Mutating a minibinder against a bacterial MaoC-like dehydratase

The starting design was a helical minibinder of 94 residues, modelled against a putative bacterial dehydratase with a MaoC-like domain. Its first and third helices lay against a largely aromatic surface, while its fourth and fifth ran mostly along neighboring loops.

Target sequence: MPGRHFEDFCIGDVIESEGATLTDSQIMDFALRFDPQPFHMDAVAAADGPFQGLIASGFHTLSLTFRLIRDTGIITGTSLGGSGMDELRWLRPVRPGDTIRARVEVVETIPSRRGDRGTVRLAYTTLNQRGEPVMTCIMNHIVAGRTVAV

Starting binder sequence: GDQEFRDARADTFGLSAESAQNADLDEVERMLQKMQDVLAELYGKRDAYYAEYGAQFGSPDGAADAFDDTPESDALADQFAKDFNEFMAYMESQ

Co-folded model of the target and the binder:
């Protein structure tokens, strides 16, 4: 099924993802590829380090958050790309065994002058298994209108 | 190899296989390095904050939470977002 078109997003709409548990192997694998810091990929060094154990990269948390929302299907086939991310904040470390899920709220919709698309601003909140925010941002999604899909 | 790396980036960041295939790997590495450098600075400042104030918070998580509320933490997160926006714009243009 295709996702929502621009006109289908209403301010105040909330979409919630499934959860994903981060394991130590996933955290270390991401770090080896994208953010090679000892506290993300060396359990021995991390145990004696400033965080007293492995933590996930902030890059990992961000990437997984977007994946979780994409997997809901809300913009499948209707996304025309992003125009950026604003107000990114990492609020809390994520550790092996933590489960995160994403919640987004529609905070703004901006029609294009042509009327064939628009920008949907989604406020992302990533929550851990205790309901605590670990990351927030606003992502600007360019989304096709119904008339453009033809 | 290079193909495995391109495939991992496409999957991780939700990019099309075509965009990942067309991207200049040297340019991608440069942009990733910028983002990694910002994160390294953020984590170094969290560590310094914990070293100085950690007794007040009772745990590394408490000190990290407190640092993440500061204007300095906000500025680093804003810089990462700018670098991430540039990276995604480059990849989407490929």
């Amino acid at each position: 099924m295709p996702g929502r078109h621009f006109e289908d997003f209403c301010i105040g709409d909330v979409i919630e993802s499934e959860g994903a548990t981060l394991t130590d192997s996933q955290i270390m694998d991401f770090a080896l590829r994208f953010d090679p810091q000892p506290f993300h990929m060396d359990a021995v060094a991390a145990a004696d380090g400033p965080f007293q154990g492995l933590i996930a990269s902030g890059f990992h948390t961000l990437s997984l958050t977007f994946r979780l929302i994409r997997d809901t299907g809300i913009i499948t086939g209707t996304s025309l790309g992003g125009s950026g991310m604003d107000e990114l904040r990492w609020l809390r470390p994520v550790r092996p065994g933590d489960t995160i899920r994403a919640r987004v709220e529609v905070v703004e919709t901006i029609p294009s002058r042509r009327g064939d698309r628009g920008t949907v601003r989604l406020a992302y909140t990533t929550l851990n298994q205790r309901g605590e925010p670990v990351m927030t941002c606003i992502m600007n999604h360019i989304v096709a209108g119904r008339t453009v899909a033809v | 190899g290079d193909q495995e790396f391109r495939d991992a980036r496409a999957d991780t960041f939700g990019l099309s296989a075509e965009s990942a295939q067309n991207a200049d790997l040297d340019e991608v590495e440069r942009m990733l390095q910028k983002m990694q450098d910002v994160l390294a600075e953020l984590y170094g400042k969290r560590d310094a904050y914990y070293a100085e104030y950690g007794a007040q918070f009772g745990s590394p998580d408490g000190a990290a939470d407190a640092f993440d509320d500061t204007p300095e933490s906000d500025a680093l997160a804003d810089q990462f977002a700018k670098d991430f926006n540039e990276f995604m714009a480059y990849m989407e243009s490929q």

Binder residues F13, L32, M35, F80 and F84 gathered around the target's F59, and several binder aspartates faced the target loop running from R89 to R95. All structures and binding changes described here were computed, not measured in a lab. Each variant was made from, and compared with, the best design up to that point, called the parent sequence.

The first variant combined A40N and N85M. In the binder's third helix, A40 had grazed target Q37, while N85 in the fifth had rested on target G84 and M85 and hydrogen bonded to the latter's backbone. The predicted effect on binding was unfavorable, and the parent sequence was kept. The variant could not be placed reliably on the target, so its contacts offered no explanation, and neither mutation could be blamed alone.

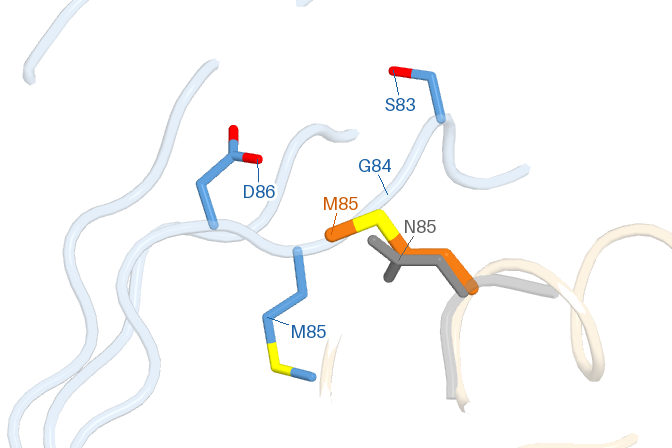
N85M near target S83, G84, M85 and D86, with the variant laid onto the parent's pose, the old side chain gray, the new one orange and target residues blue. Dashes in these pictures mark polar contacts in a single prediction; the text counts only contacts that most of the models share.

D68F replaced a fourth-helix aspartate that lay against target W90 and L91. With this mutation, predicted affinity rose sharply, and the variant became the parent sequence. The phenylalanine kept those neighbors and reached target R92 and P93, while elsewhere binder Y43 gained a hydrogen bond to target D35. An aromatic ring probably suited this mostly nonpolar patch better than a carboxylate, which is costly to pull out of water.

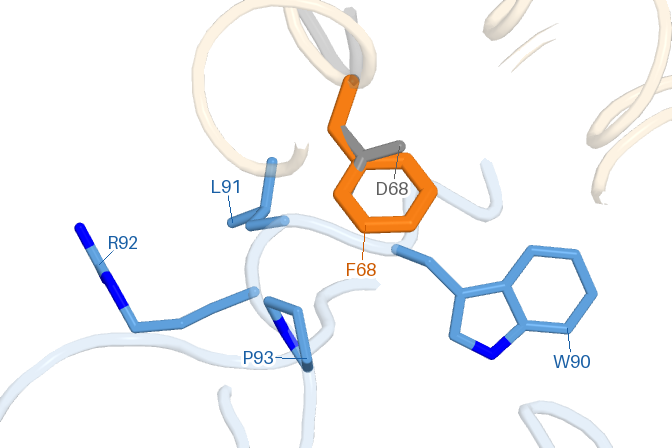
D68F beside target W90, L91, R92 and P93.

D74R reversed the charge of a fifth-helix residue that had formed a salt bridge with target R89. The variant's affinity was estimated to be far lower than the parent's, and it was dropped. The new arginine remained close to target R89, so repulsion between like charges was the likely cause.

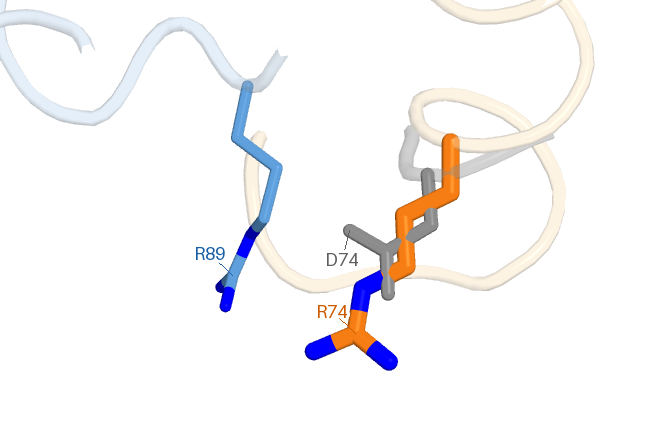
D74R next to target R89.

N85M was then tested alone, replacing the asparagine that bonded to the target strand at M85. In the prediction it seemed to diminish affinity greatly, and it was not kept. The binder's methionine lay against target M139 instead, and binder D11 lost its links to target R67 and R70. A methionine side chain cannot reproduce an amide's hydrogen bonding, which suggested that the bond to the strand had helped anchor the fifth helix.

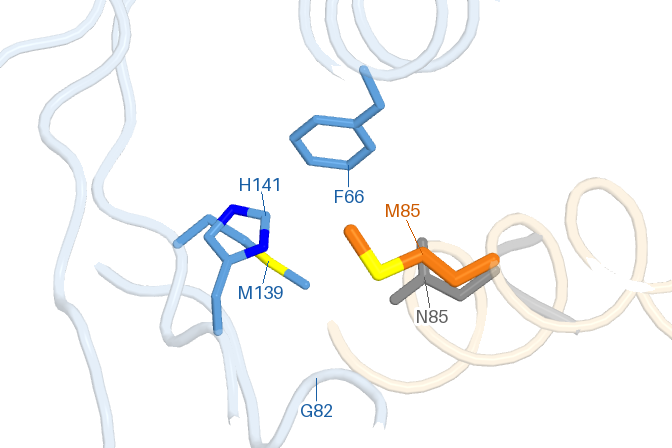
N85M among target F66, G82, M139 and H141, with the parent laid onto the variant's pose.

A40V and N85Y together changed the same light contact with target Q37 and the same backbone bond. The pair weakened predicted affinity severely and was discarded. The binder adopted a different pose, with its V40 making no consistent contact and its Y85 leaning on target R70. Loss of the asparagine anchor would fit this result too, although the valine's share could not be separated.

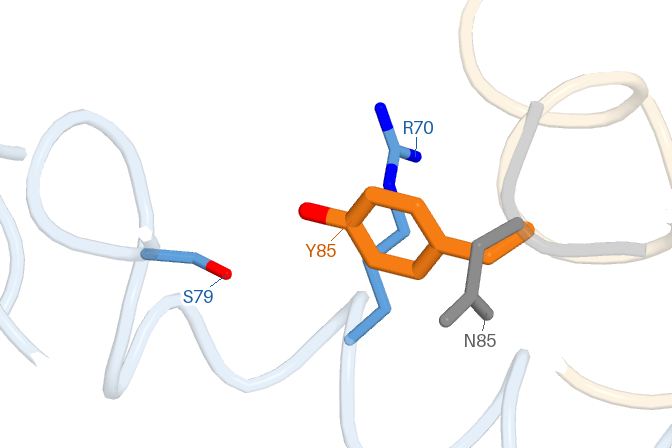
N85Y near target R70 and S79, with the parent laid onto the variant's pose.

R9L changed a first-helix arginine that rested against target F34. Its computed effect on binding was favorable, and it joined D68F in the parent sequence. The leucine only brushed target F34, while binder T12 gained contact with target F30 and a few contacts elsewhere disappeared. Removing a charge beside an aromatic patch may have helped, but the contacts did not clearly explain the gain.

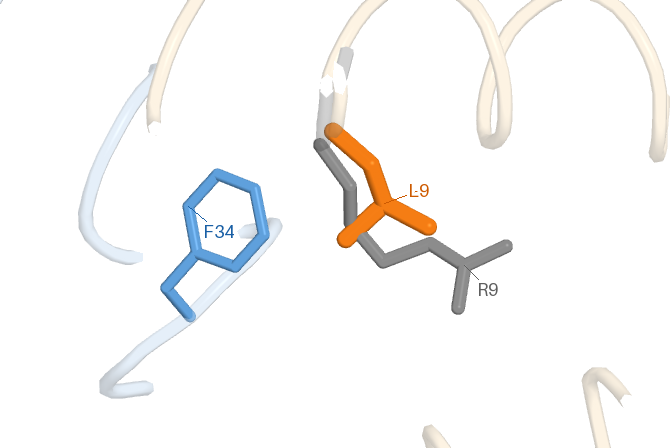
R9L beside target F34.

A10G removed the methyl group from the next binder residue, which had no consistent target contact. Predicted affinity held steady, and the parent sequence stayed. The glycine made no lasting contact either, and its tendency to loosen helices apparently mattered little here.

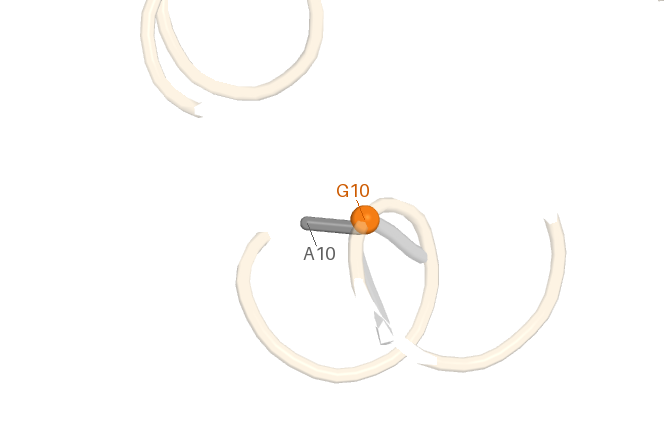
A10G, with no target residue close enough to be drawn.

D11N neutralized a first-helix aspartate that formed a salt bridge with target R67. Affinity was estimated to be close to the parent's, so the aspartate was retained. The asparagine only skimmed target R67 and R70, suggesting that the salt bridge had contributed little.

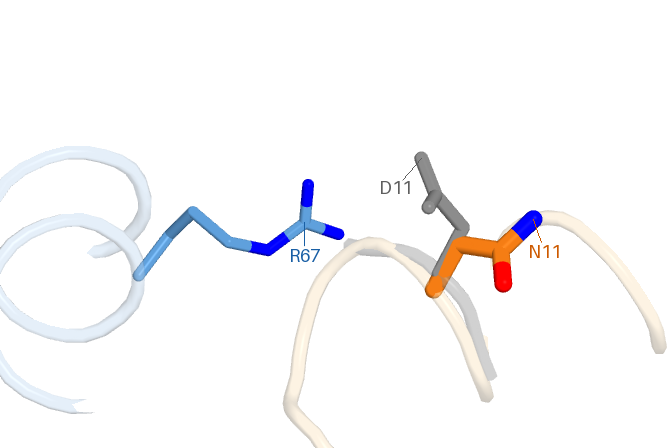
D11N near target R67.

L39I altered a third-helix leucine that sat against target D35 and W90. The mutation appeared to reduce modelled affinity and was set aside. The isoleucine kept both neighbors, but binder Y43, a turn along the helix, lost its hydrogen bond to target D35 and its contact with target Q37. Branching closer to the backbone may have disturbed the seating of that tyrosine.

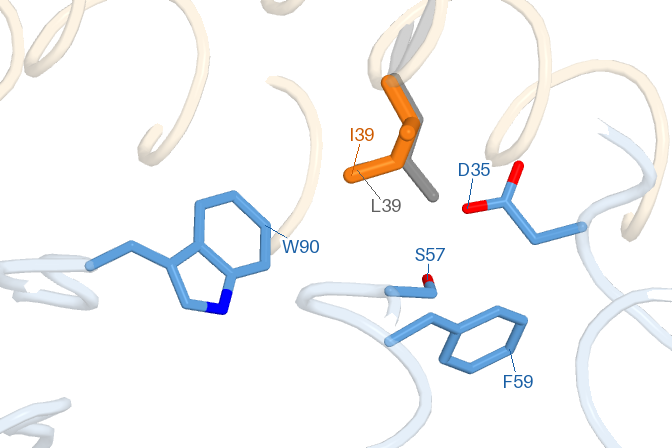
L39I among target D35, S57, F59 and W90.

D74F put an aromatic ring in place of the aspartate paired with target R89. It left predicted affinity about where it was and was not adopted. The phenylalanine still lay against target R89, with no salt bridge. Either that bridge was dispensable, or contact between the ring and the arginine made up for it.

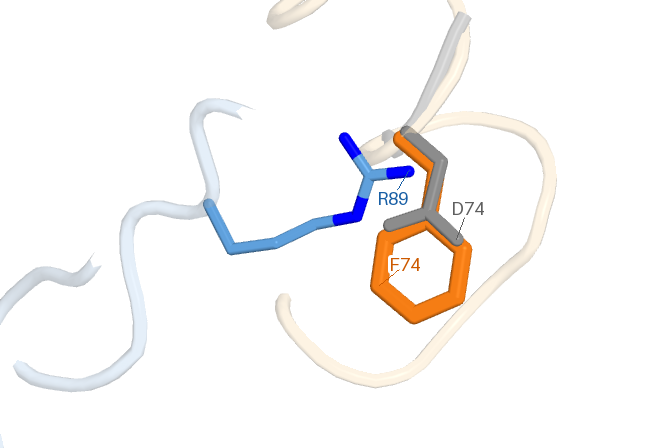
D74F next to target R89.

A40F greatly enlarged the binder alanine that grazed target Q37. The computed effect on binding was negligible, and the alanine stayed. Even the large ring made only glancing contact with target Q37, so this position probably lay at the rim of the interface with no pocket to fill.

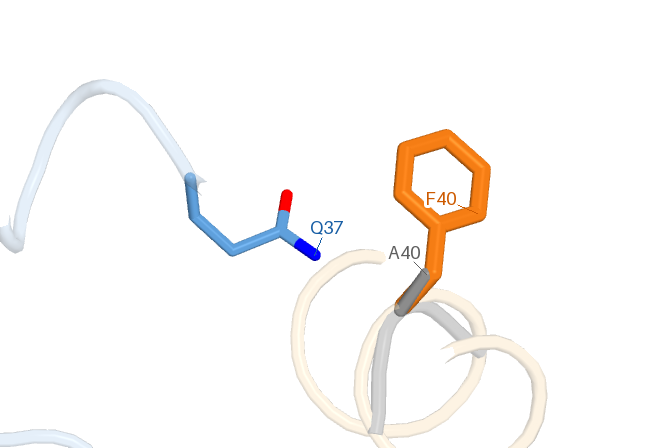
A40F near target Q37.

A77M lengthened a fifth-helix residue nestled against target L88 and W90. Modelled affinity hardly moved, and the parent sequence was unchanged. The methionine kept these contacts and added target R89. There seemed to be room for a longer side chain, but little reward for it.

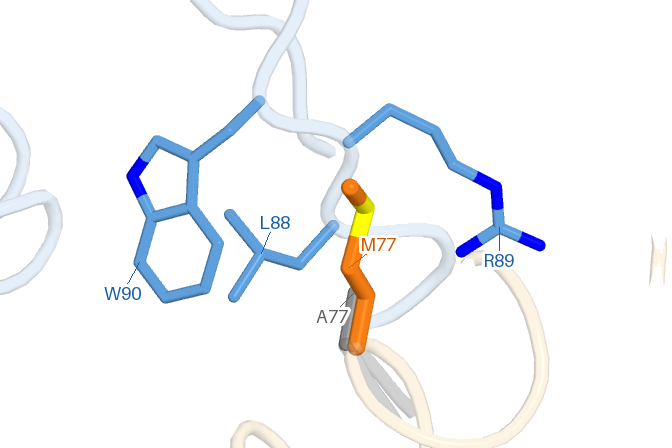
A77M beside target L88, R89 and W90.

D65A and D74H replaced aspartates in the fourth and fifth helices that formed salt bridges with target R92 and R89, respectively. This variant's affinity was estimated to be higher than the parent's, and both mutations were carried forward. Binder A65 lightly touched target L91, and binder H74 rested on target R89. The contacts did not explain the gain, and neither mutation was tested alone. Perhaps the aspartates had cost more in lost hydration than their salt bridges returned.

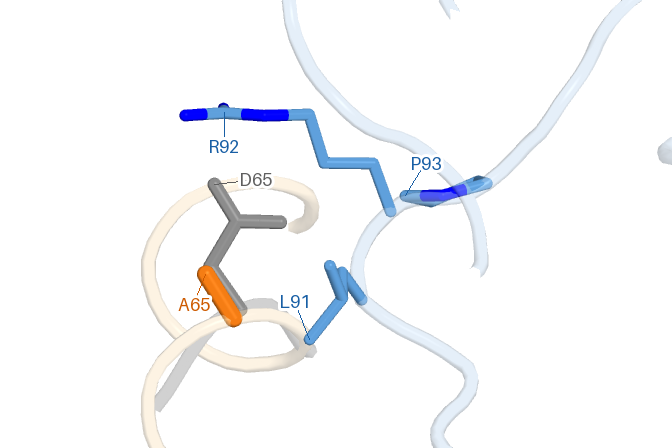
D65A near target L91, R92 and P93.

L39H and A64W changed the leucine against target D35 and W90 and a fourth-helix alanine against target F51. Together they seemed to lower predicted affinity, and neither was kept. Binder H39 hydrogen bonded to target D35 and touched target G58, F59 and W90. The new tryptophan spread over target F51, I55 and the stretch from W90 to P93, bonding to the W90 backbone. However, binder F68 lost target L91, and binder A77 and F80 lost target L88. The added bulk or the polar histidine may have displaced more valuable packing.

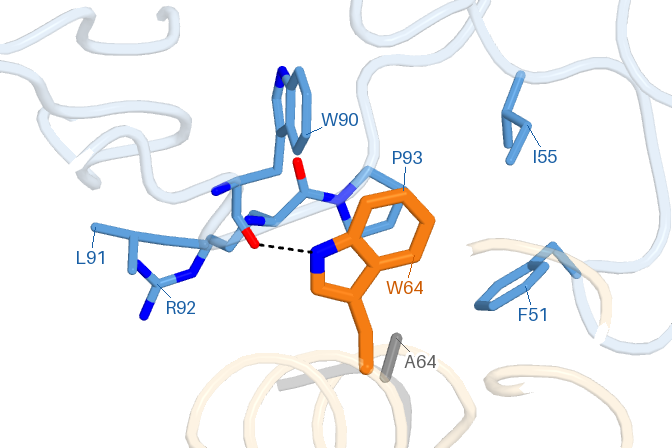
A64W among target F51, I55, W90, L91, R92 and P93.

F80D swapped in an aspartate for the fifth-helix ring that touched target F59, L88 and W90. It weakened predicted affinity substantially and was rejected. The aspartate hydrogen bonded to target W90, but the ring's packing was gone, and binder L32 and L39 lost contact with target F59 and W90, respectively. A small charged group probably could not hold this hydrophobic cluster together.

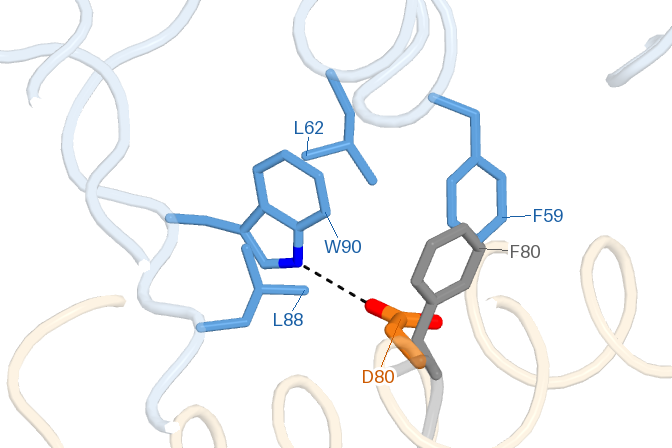
F80D among target F59, L62, L88 and W90.

The best design overall carried R9L, D65A, D68F and D74H. Its interface was modelled with confidence, and it was predicted to bind far better than the starting design.

Final binder sequence: GDQEFRDALADTFGLSAESAQNADLDEVERMLQKMQDVLAELYGKRDAYYAEYGAQFGSPDGAAAAFFDTPESHALADQFAKDFNEFMAYMESQ

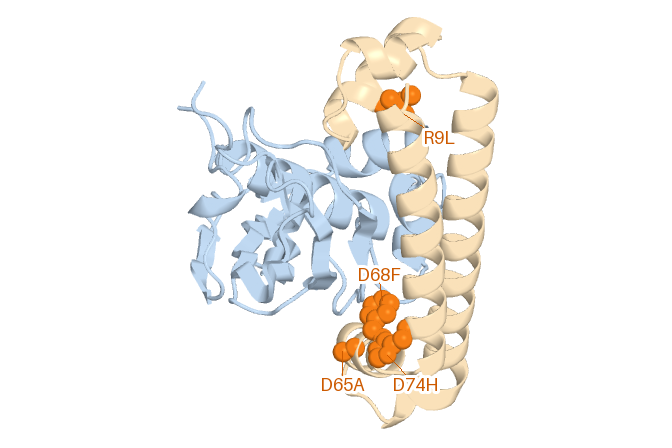
The final complex, with the target pale blue, the binder pale orange and side chains that differ from the start shown as orange spheres.

The predictions favored a binder that covered the target's F34, F59, L88 and W90 with nonpolar side chains. The clearest cases were the binder's phenylalanines at 68 and 80. Leucine was preferred to isoleucine at binder position 39 and to arginine at 9. Binder F13, L32 and F84 also lined this surface, though they were never varied. Among polar contacts, the predictions favored asparagine at binder position 85, bonded to the target's backbone, while the untested binder Q36 and Y43 supplied further hydrogen bonds.

The target's arginines did not all need acidic partners: binder positions 11 and 74 tolerated neutral residues, and alanine at 65 with histidine at 74 was favored as a pair. Binder positions 10, 40 and 77 were indifferent to the single mutations tried. The changes to avoid in the binder, by these predictions, were arginine at 74, aspartate at 68 or 80, methionine or tyrosine at 85 (the latter seen only with A40V), and histidine at 39 combined with tryptophan at 64, which made new contacts at the expense of existing packing.